Biochemist: The target is a BON domain-containing protein from Microbacterium kyungheense, with this sequence: MLESCRLREPERCGRIVSKGVTVHDQTVEIVVSGPLSPDLVVTALEGFTVTTDAQGRTHVVGPVPDQARLIGLLAMFDGLHIAVISVNPIDDGDSHPHRVT

The starting binder is this nanobody: QVQLVESGGGLVQAGGSLRLSCAASGIPASRYIAAWYRQDPGKQRALVARIFPLGSTEYDDSVKGRFTISRDNAKNTVHLQMNSLKPEDTAVYYCNAFDLDGFGSYWGQGTQVTVSS

Here is the predicted structure of the unmutated complex.
């Protein structure tokens, strides 16, 4: 019995690896104390989702392609005297919580 | 190379005014947060005021209503208008540019402000 000759690798056609390493961006959450200036968000946090919670903490969520980018963001907050409360990876496979509870 | 050149410090009577100026070169005005810091002997530099590239400002509580930070992006200059000066405002004042691309600071050499009673 001949199994079908059908191709069953849909991702095979889309597997374009650019020269150099294709880096899977890690999504991170950086939580800082207090609100961030809209100017800072526009000028330095392009590509990040920035939201302030009910406790007055600001959640900066977005892609970080490597550790140097993360260290750079933390250095920026430190240099601006913005207190960093936490840094956590966000798994791409997680359901992203959009609910408060 | 980035340079910050400060001017406008000096001796002034209590209740008087001074205007500090900082001329920046080697960095586009749109790419740094400008600030003035003060340093008292034996202490770390403390933020007095800062101004973001699009004009938003933040002040230390002790200077609100008396000091005004401003920037002229076309001239790449930053100013601190210091009104109603008190003897407690006596310090060395530093211009600071925080580079939004390199995540580091550049500093001027400092200018002395002395407020006599």
């Amino acid at each position: 019995m001949l199994e079908s000759c059908r191709l069953r690798e849909p991702e095979r056609c889309g597997r374009i690896v650019s020269k150099g390493v294709t880096v899977h961006d890690q999504t991170v959450e950086i939580v800082v104390s207090g609100p961030l200036s809209p100017d800072l968000v526009v000028t330095a946090l392009e590509g990040f989702t920035v939201t302030t919670d009910a406790q007055g903490r600001t959640h900066v969520v977005g892609p970080v392609p490597d550790q140097a980018r993360l260290i750079g963001l933390l250095a920026m907050f430190d240099g601006l005297h913005i207190a960093v409360i936490s840094v956590n990876p966000i798994d791409d496979g997680d359901s992203h919580p959009h609910r408060v509870t | 190379q980035v340079q910050l050149v400060e001017s406008g410090g000096g001796l002034v009577q209590a209740g008087g005014s001074l205007r500090l100026s900082c001329a920046a070169s080697g960095i586009p005005a749109s790419r740094y947060i400008a600030a003035w810091y003060r340093q008292d002997p034996g202490k770390q530099r403390a933020l007095v005021a800062r101004i973001f590239p699009l004009g938003s400002t933040e002040y230390d509580d002790s200077v609100k209503g008396r000091f005004t930070i401003s920037r002229d992006n076309a001239k790449n200059t930053v100013h601190l208008q210091m009104n109603s000066l008190k003897p407690e405002d006596t310090a060395v004042y530093y211009c600071n540019a925080f580079d939004l691309d390199g995540f580091g600071s550049y500093w001027g050499q400092g200018t002395q402000v002395t407020v006599s009673s």

Structural biologist: Every structure we discuss, and every gain or loss in binding, is a computational estimate rather than a measurement.

Biochemist: With each chain numbered sequentially, the first mutant has F52V and L54R in the binder's CDR2. Phe52 lies against the target's Ser37, Asp39 and Leu40, and Leu54 against its Asp39 and Thr43. Does binding rise?

Structural biologist: No, it is predicted to fall sharply. No reliable bound arrangement emerges, so there are no new contacts to read. Valine may be too small to replace the ring, and arginine may fit poorly despite the nearby negative charge, but their effects can't be separated.

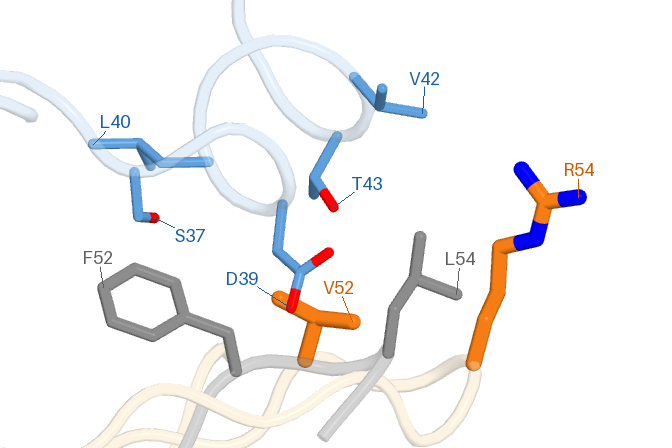
F52V and L54R, with old side chains in gray, new ones in orange, and target Ser37, Asp39, Leu40 and Thr43 in blue. Dashes in these pictures mark polar contacts in a single prediction; the discussion ignores those that don't recur across predictions.

Biochemist: Take F52Q with S56N. The binder's Ser56 touches target Asp39 and hydrogen-bonds to it through both backbone and side chain. Does this pair make the binder stickier?

Structural biologist: No, far less sticky in the prediction, with no convincing placement on the target. Glutamine replaces a flat, nonpolar face with a flexible amide, and asparagine may not reproduce serine's hydrogen-bond geometry. Either could be responsible.

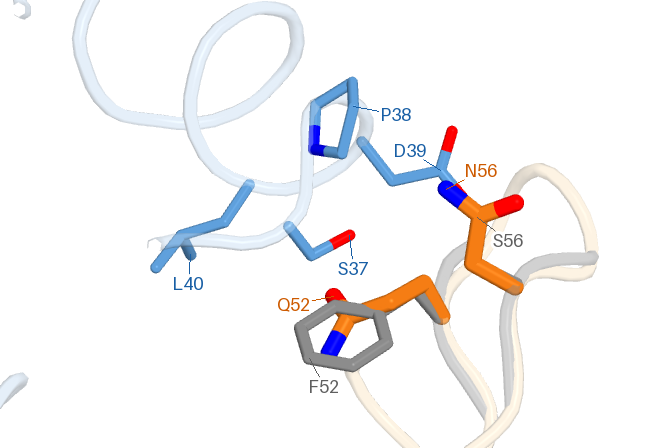
F52Q and S56N laid onto the earlier pose, beside target Ser37, Pro38, Asp39 and Leu40.

Biochemist: Now S56N comes with F98D in CDR3, where Phe98 rests on the target's Met76, Gly79 and Leu80. Favourable or unfavourable?

Structural biologist: Strongly unfavourable, as computed, and the binder's position becomes uncertain. Burying a carboxylate against nonpolar residues is probably costly, though the edit at 56 may share the blame.

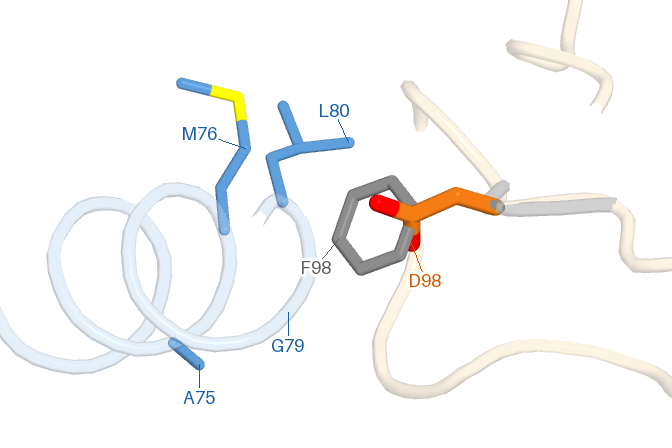
F98D laid onto the earlier pose, near target Met76, Gly79 and Leu80.

Biochemist: What about F52H with F103I? Phe52 covers the target's Ser37, Asp39 and Leu40, while Phe103 in CDR3 meets its Gly72 and Met76. Worth it?

Structural biologist: Probably not; binding is predicted to fall. The binder shifts: His52 keeps target Ser37 and Asp39 but loses Leu40, Ile103 sits on target Ala75 and Met76, and Leu54 leaves target Thr43. The smaller side chains may fill their sites less well.

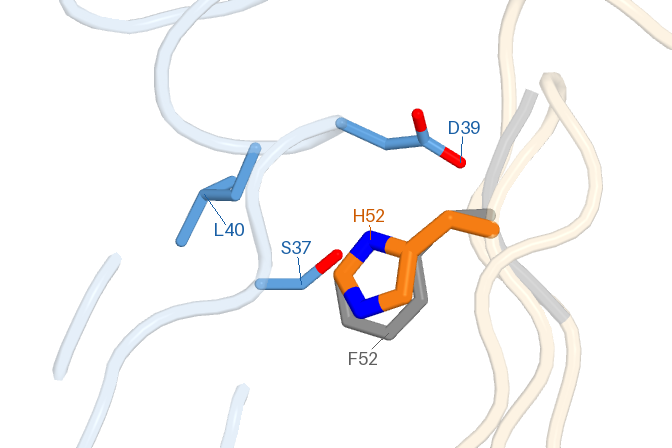
F52H beside target Ser37, Asp39 and Leu40.

Biochemist: F98T alone replaces the ring lying on target Met76, Gly79 and Leu80. Is that bad news for binding?

Structural biologist: Yes, predicted binding suffers badly, and no trustworthy complex forms. Threonine is probably too short and polar to cover that hydrophobic stretch of helix.

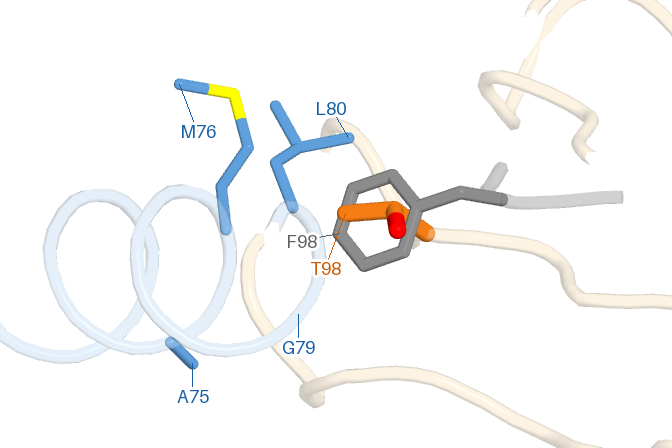
F98T near target Ala75, Met76, Gly79 and Leu80.

Biochemist: Leu100 in CDR3 only grazes the target's Leu40, Thr43, Ala44 and Met76. Does binding rise after L100F?

Structural biologist: No, it falls in the prediction. Phe100 settles against target Thr43 and Ala44, and Phe103 gains target Leu73, but Phe98 loses target Leu80. The larger ring may improve its own packing at a neighbour's expense.

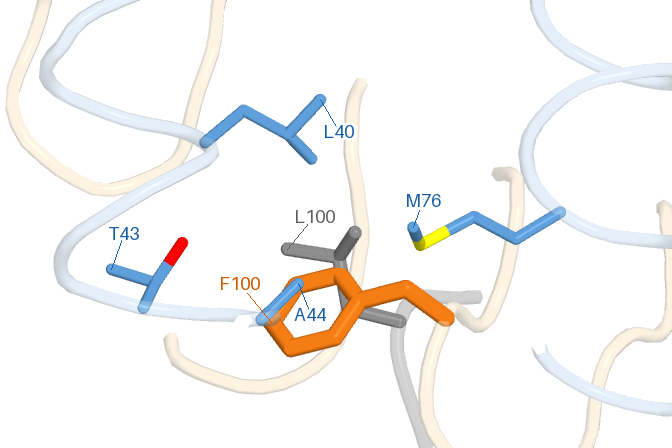
L100F among target Leu40, Thr43, Ala44 and Met76.

Biochemist: In CDR2, Pro53 just brushes target Thr43, and Leu54 leans on target Asp39 and Thr43. Do P53Y and L54K make the binder stickier?

Structural biologist: No, it is expected to be much less sticky, with no well-defined binding mode. Tyrosine's bulk or lysine's charge could upset how the loop seats, but this pair doesn't tell us which.

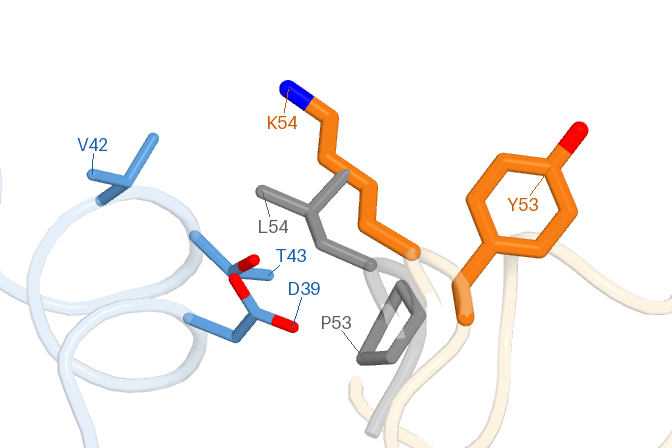
P53Y and L54K beside target Asp39, Val42 and Thr43.

Biochemist: Then take P53Y alone, at that glancing contact with target Thr43. Favourable or unfavourable?

Structural biologist: Very unfavourable, by the prediction. The complex is again uncertain, so tyrosine is enough to do the damage without the lysine. A large ring probably doesn't fit this part of the loop.

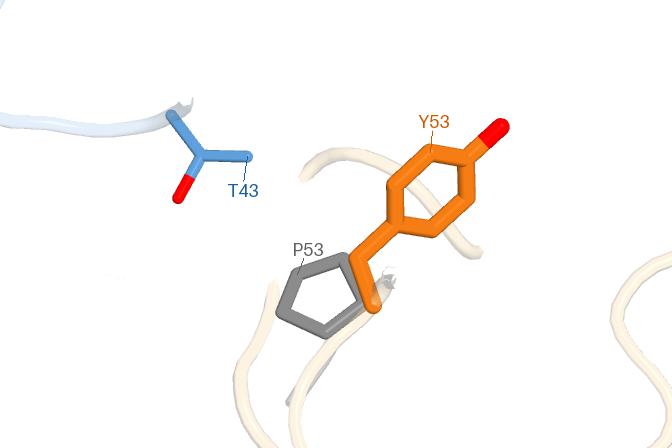
P53Y laid onto the earlier pose, next to target Thr43.

Biochemist: Consider R50G with F52Y in CDR2. Arg50 touches target Leu80 and hydrogen-bonds to its backbone, while Phe52 lies on target Ser37, Asp39 and Leu40. Worth it?

Structural biologist: Probably, yes. A large gain in binding is predicted, and this becomes the running best. Gly50 makes no persistent contact, but Tyr52 keeps the old ring's partners and also reaches target Leu80. The binder's Ile33 gains target Met76, and its framework Tyr37 now touches target Gly79 and hydrogen-bonds to that backbone, while Phe98 lets go of Gly79 and Leu80. Removing the long arginine may make room for tyrosine and let the surfaces close together, although neither edit can be credited alone.

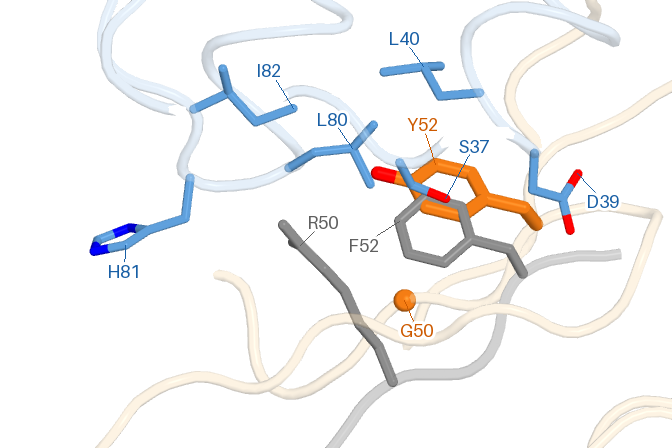
R50G and F52Y with target Ser37, Asp39, Leu40, Leu80 and His81.

Biochemist: With both carried forward, the binder's Phe103 now lies against target Arg69, Gly72 and Leu73. Is F103L bad news?

Structural biologist: Yes, computed binding suffers greatly. Leucine touches the same residues, and the binder's Tyr37 loses its packing against target Gly79, which hardly explains so large a drop. Perhaps a flat ring covers the helix at Gly72 better than a branched chain can.

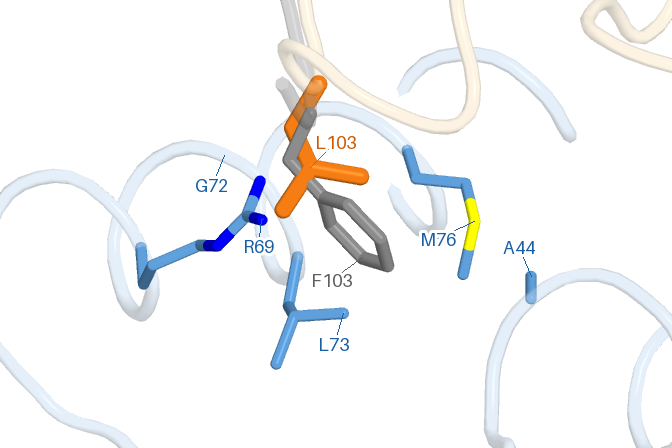
F103L against target Arg69, Gly72, Leu73 and Met76.

Biochemist: F103D replaces that same ring on target Arg69, Gly72 and Leu73. Does binding rise?

Structural biologist: No, it is predicted to fall steeply, and the binder has no dependable placement. Aspartate could in principle pair with Arg69, but that probably can't repay losing the ring and putting a charge beside Leu73.

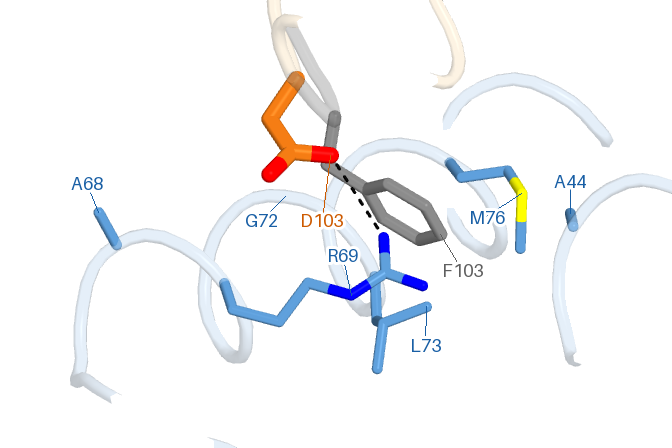
F103D near target Arg69, Gly72, Leu73 and Met76.

Biochemist: In the running best, Pro53 rests against target Thr43. Does P53V make the binder stickier?

Structural biologist: Yes, stickier as modelled, so P53V joins R50G and F52Y in the running best. Val53 keeps the Thr43 contact and adds a backbone hydrogen bond to target Asp39. Proline has no backbone NH to donate, so the likely benefit is a new donor for that carboxylate, with a side chain that, unlike tyrosine, stays compact.

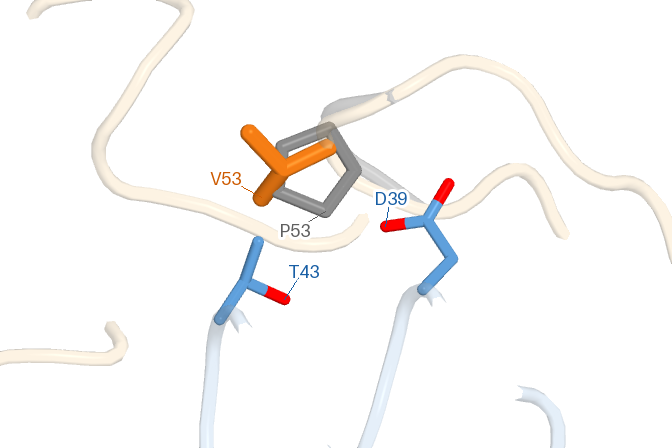
P53V beside target Asp39 and Thr43.

Biochemist: On that background, take Y52S with S56N. Tyr52 spans target Ser37, Asp39, Leu40 and Leu80, and Ser56 still hydrogen-bonds to Asp39. Favourable or unfavourable?

Structural biologist: Heavily unfavourable in the prediction, with no credible bound structure. Serine probably can't bridge the surfaces that tyrosine does. S56N again has a companion edit, so its own cost is unknown.

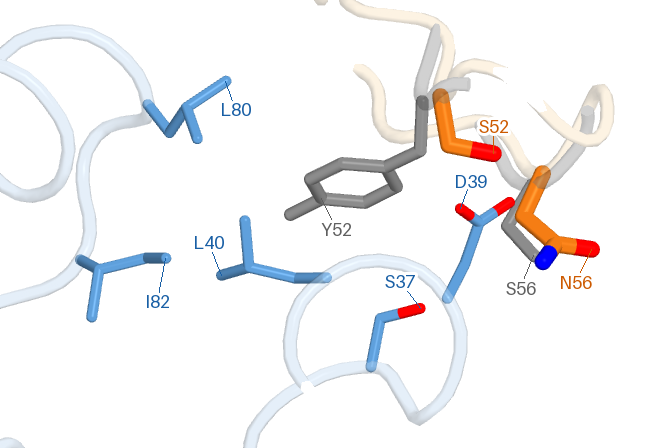
Y52S and S56N laid onto the earlier pose, with target Ser37, Asp39, Leu40 and Leu80.

Biochemist: How about Y52A, removing that same ring, with L54F? Leu54 touches target Asp39 and Thr43, and its backbone hydrogen-bonds to Asp39. Worth it?

Structural biologist: Probably not; binding is predicted to fall a long way. Where the binder would sit is unclear. Alanine likely leaves a gap that a ring at 54 can't fill, and that ring might add crowding of its own.

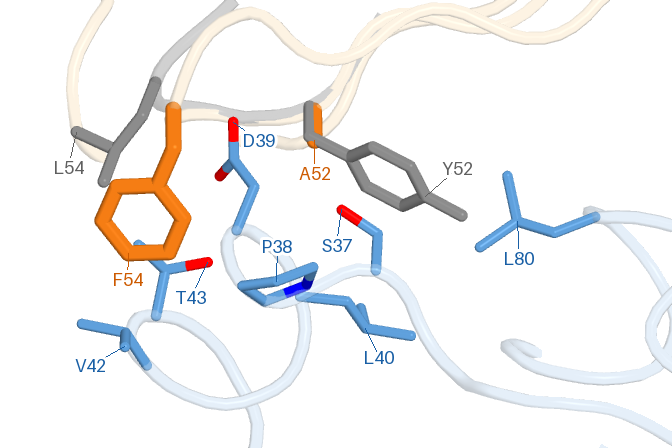
Y52A and L54F laid onto the earlier pose, with target Asp39, Leu40, Thr43 and Leu80.

Biochemist: Back to Phe103 and its contacts with target Arg69, Gly72 and Leu73. Is F103Q bad news?

Structural biologist: Yes, predicted binding suffers severely. Gln103 finds no lasting partner and the binder shifts. Its Phe98 regains target Gly79 and Leu80, but in the framework Tyr37 loses its packing on Gly79, and Leu47 comes away from target Leu80 and His81. That suggests the ring at 103 helps hold the whole binder in position.

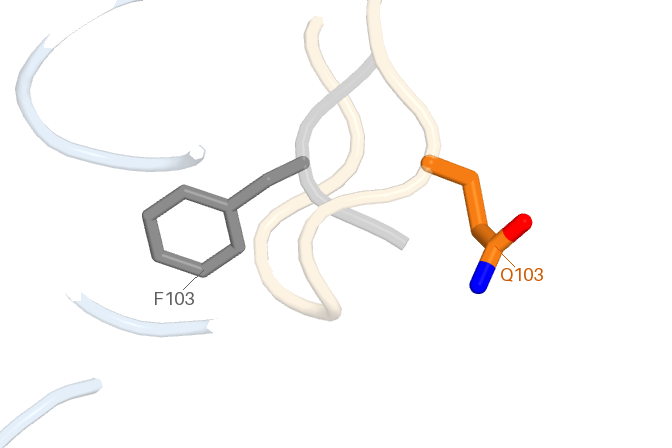
F103Q, with the old binder laid onto the new pose and no target residue near enough to draw.

Biochemist: In the running best, Phe98 lies against just Met76 of the target. Is F98T favourable or unfavourable here?

Structural biologist: Unfavourable, though the predicted loss is smaller than in the starting design. Thr98 still touches Met76, presumably covering less of it. The interface may depend less on this position now that Tyr52 also holds target Leu80.

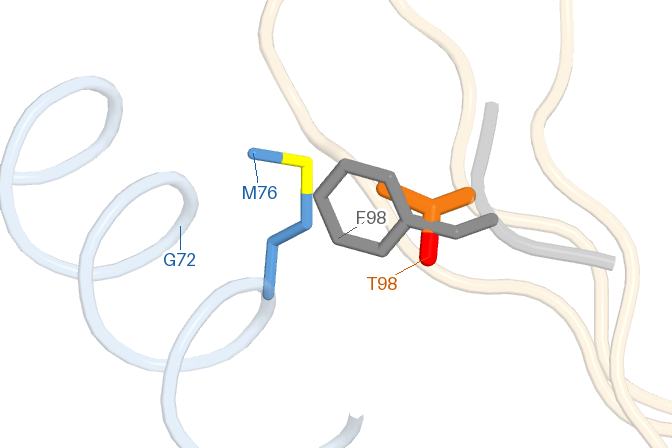
F98T beside target Gly72 and Met76.

Biochemist: Y52G alone removes the side chain touching target Ser37, Asp39, Leu40 and Leu80. Does binding rise?

Structural biologist: No, computed binding drops sharply, leaving no reliable complex. This isolates position 52 and suggests its ring is an anchor. Glycine may also loosen the loop that surrounds Asp39.

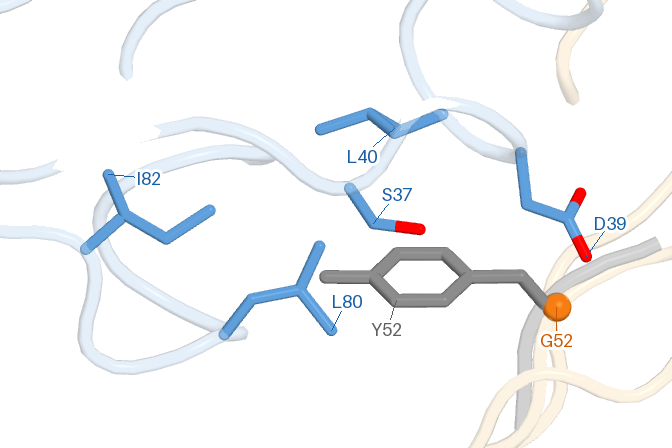
Y52G laid onto the earlier pose, with target Ser37, Asp39, Leu40 and Leu80.

Biochemist: In CDR3, Phe98 meets target Met76, and Leu100 now rests on target Thr43 and Ala44. Do F98M and L100Q make the binder stickier?

Structural biologist: No, far less sticky by the prediction, and without a settled position on the target. Methionine is more flexible than the ring, and glutamine is polar where leucine offered nonpolar packing. Either or both could weaken the fit.

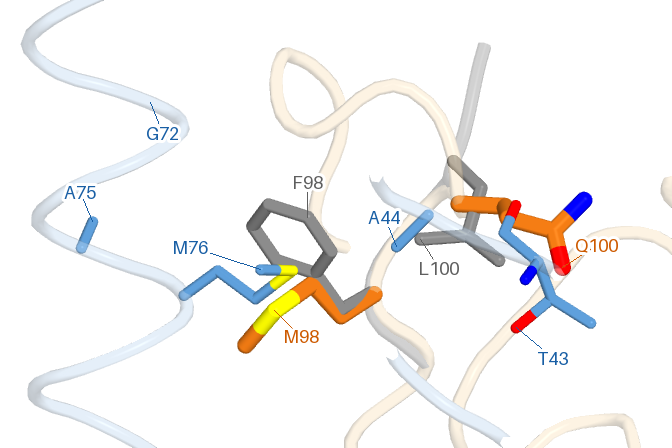
F98M and L100Q laid onto the earlier pose, near target Thr43, Ala44 and Met76.

Biochemist: Which design comes out best overall?

Structural biologist: The one carrying R50G, F52Y and P53V. It is predicted to bind far better than the start, with a confidently modelled interface. Its sequence is: QVQLVESGGGLVQAGGSLRLSCAASGIPASRYIAAWYRQDPGKQRALVAGIYVLGSTEYDDSVKGRFTISRDNAKNTVHLQMNSLKPEDTAVYYCNAFDLDGFGSYWGQGTQVTVSS

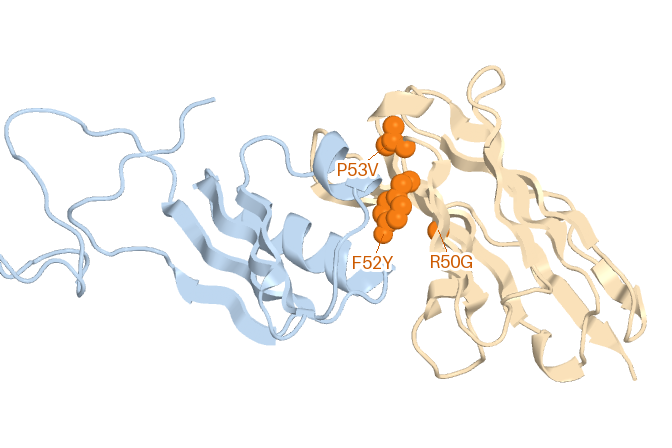
The whole final complex, with the target in pale blue, the binder in pale orange and the side chains that differ from the start as orange spheres.

Biochemist: So what does this target want from a binder?

Structural biologist: The predictions favour hydrogen-bond donors around the target's Asp39 and nonpolar cover for its helices. Asp39 is held by the binder's backbone from Val53 through Ser56, plus the serine hydroxyl. Position 53 does best with a compact residue that has a backbone NH. Position 52 appears to need a large aromatic ring, best as tyrosine alongside glycine at 50, where it bridges target Leu40 and Leu80.

In CDR3, they favour phenylalanine at 103 against target Arg69, Gly72 and Leu73, phenylalanine at 98 against Met76, and leucine at 100 against Thr43 and Ala44. The binder's Ile33, Tyr37 and Leu47 cover the target around Met76, Gly79, Leu80 and His81, and its Asp101 backbone hydrogen-bonds to target Arg69, though no edit tests those positions.

The predictions argue against removing the ring at 52, putting tyrosine at 53 or phenylalanine at 100, shrinking 98 to threonine, or making 103 aliphatic, polar or acidic. Edits at 54 and 56 appear only in losing pairs, so keeping leucine and serine there is the cautious choice.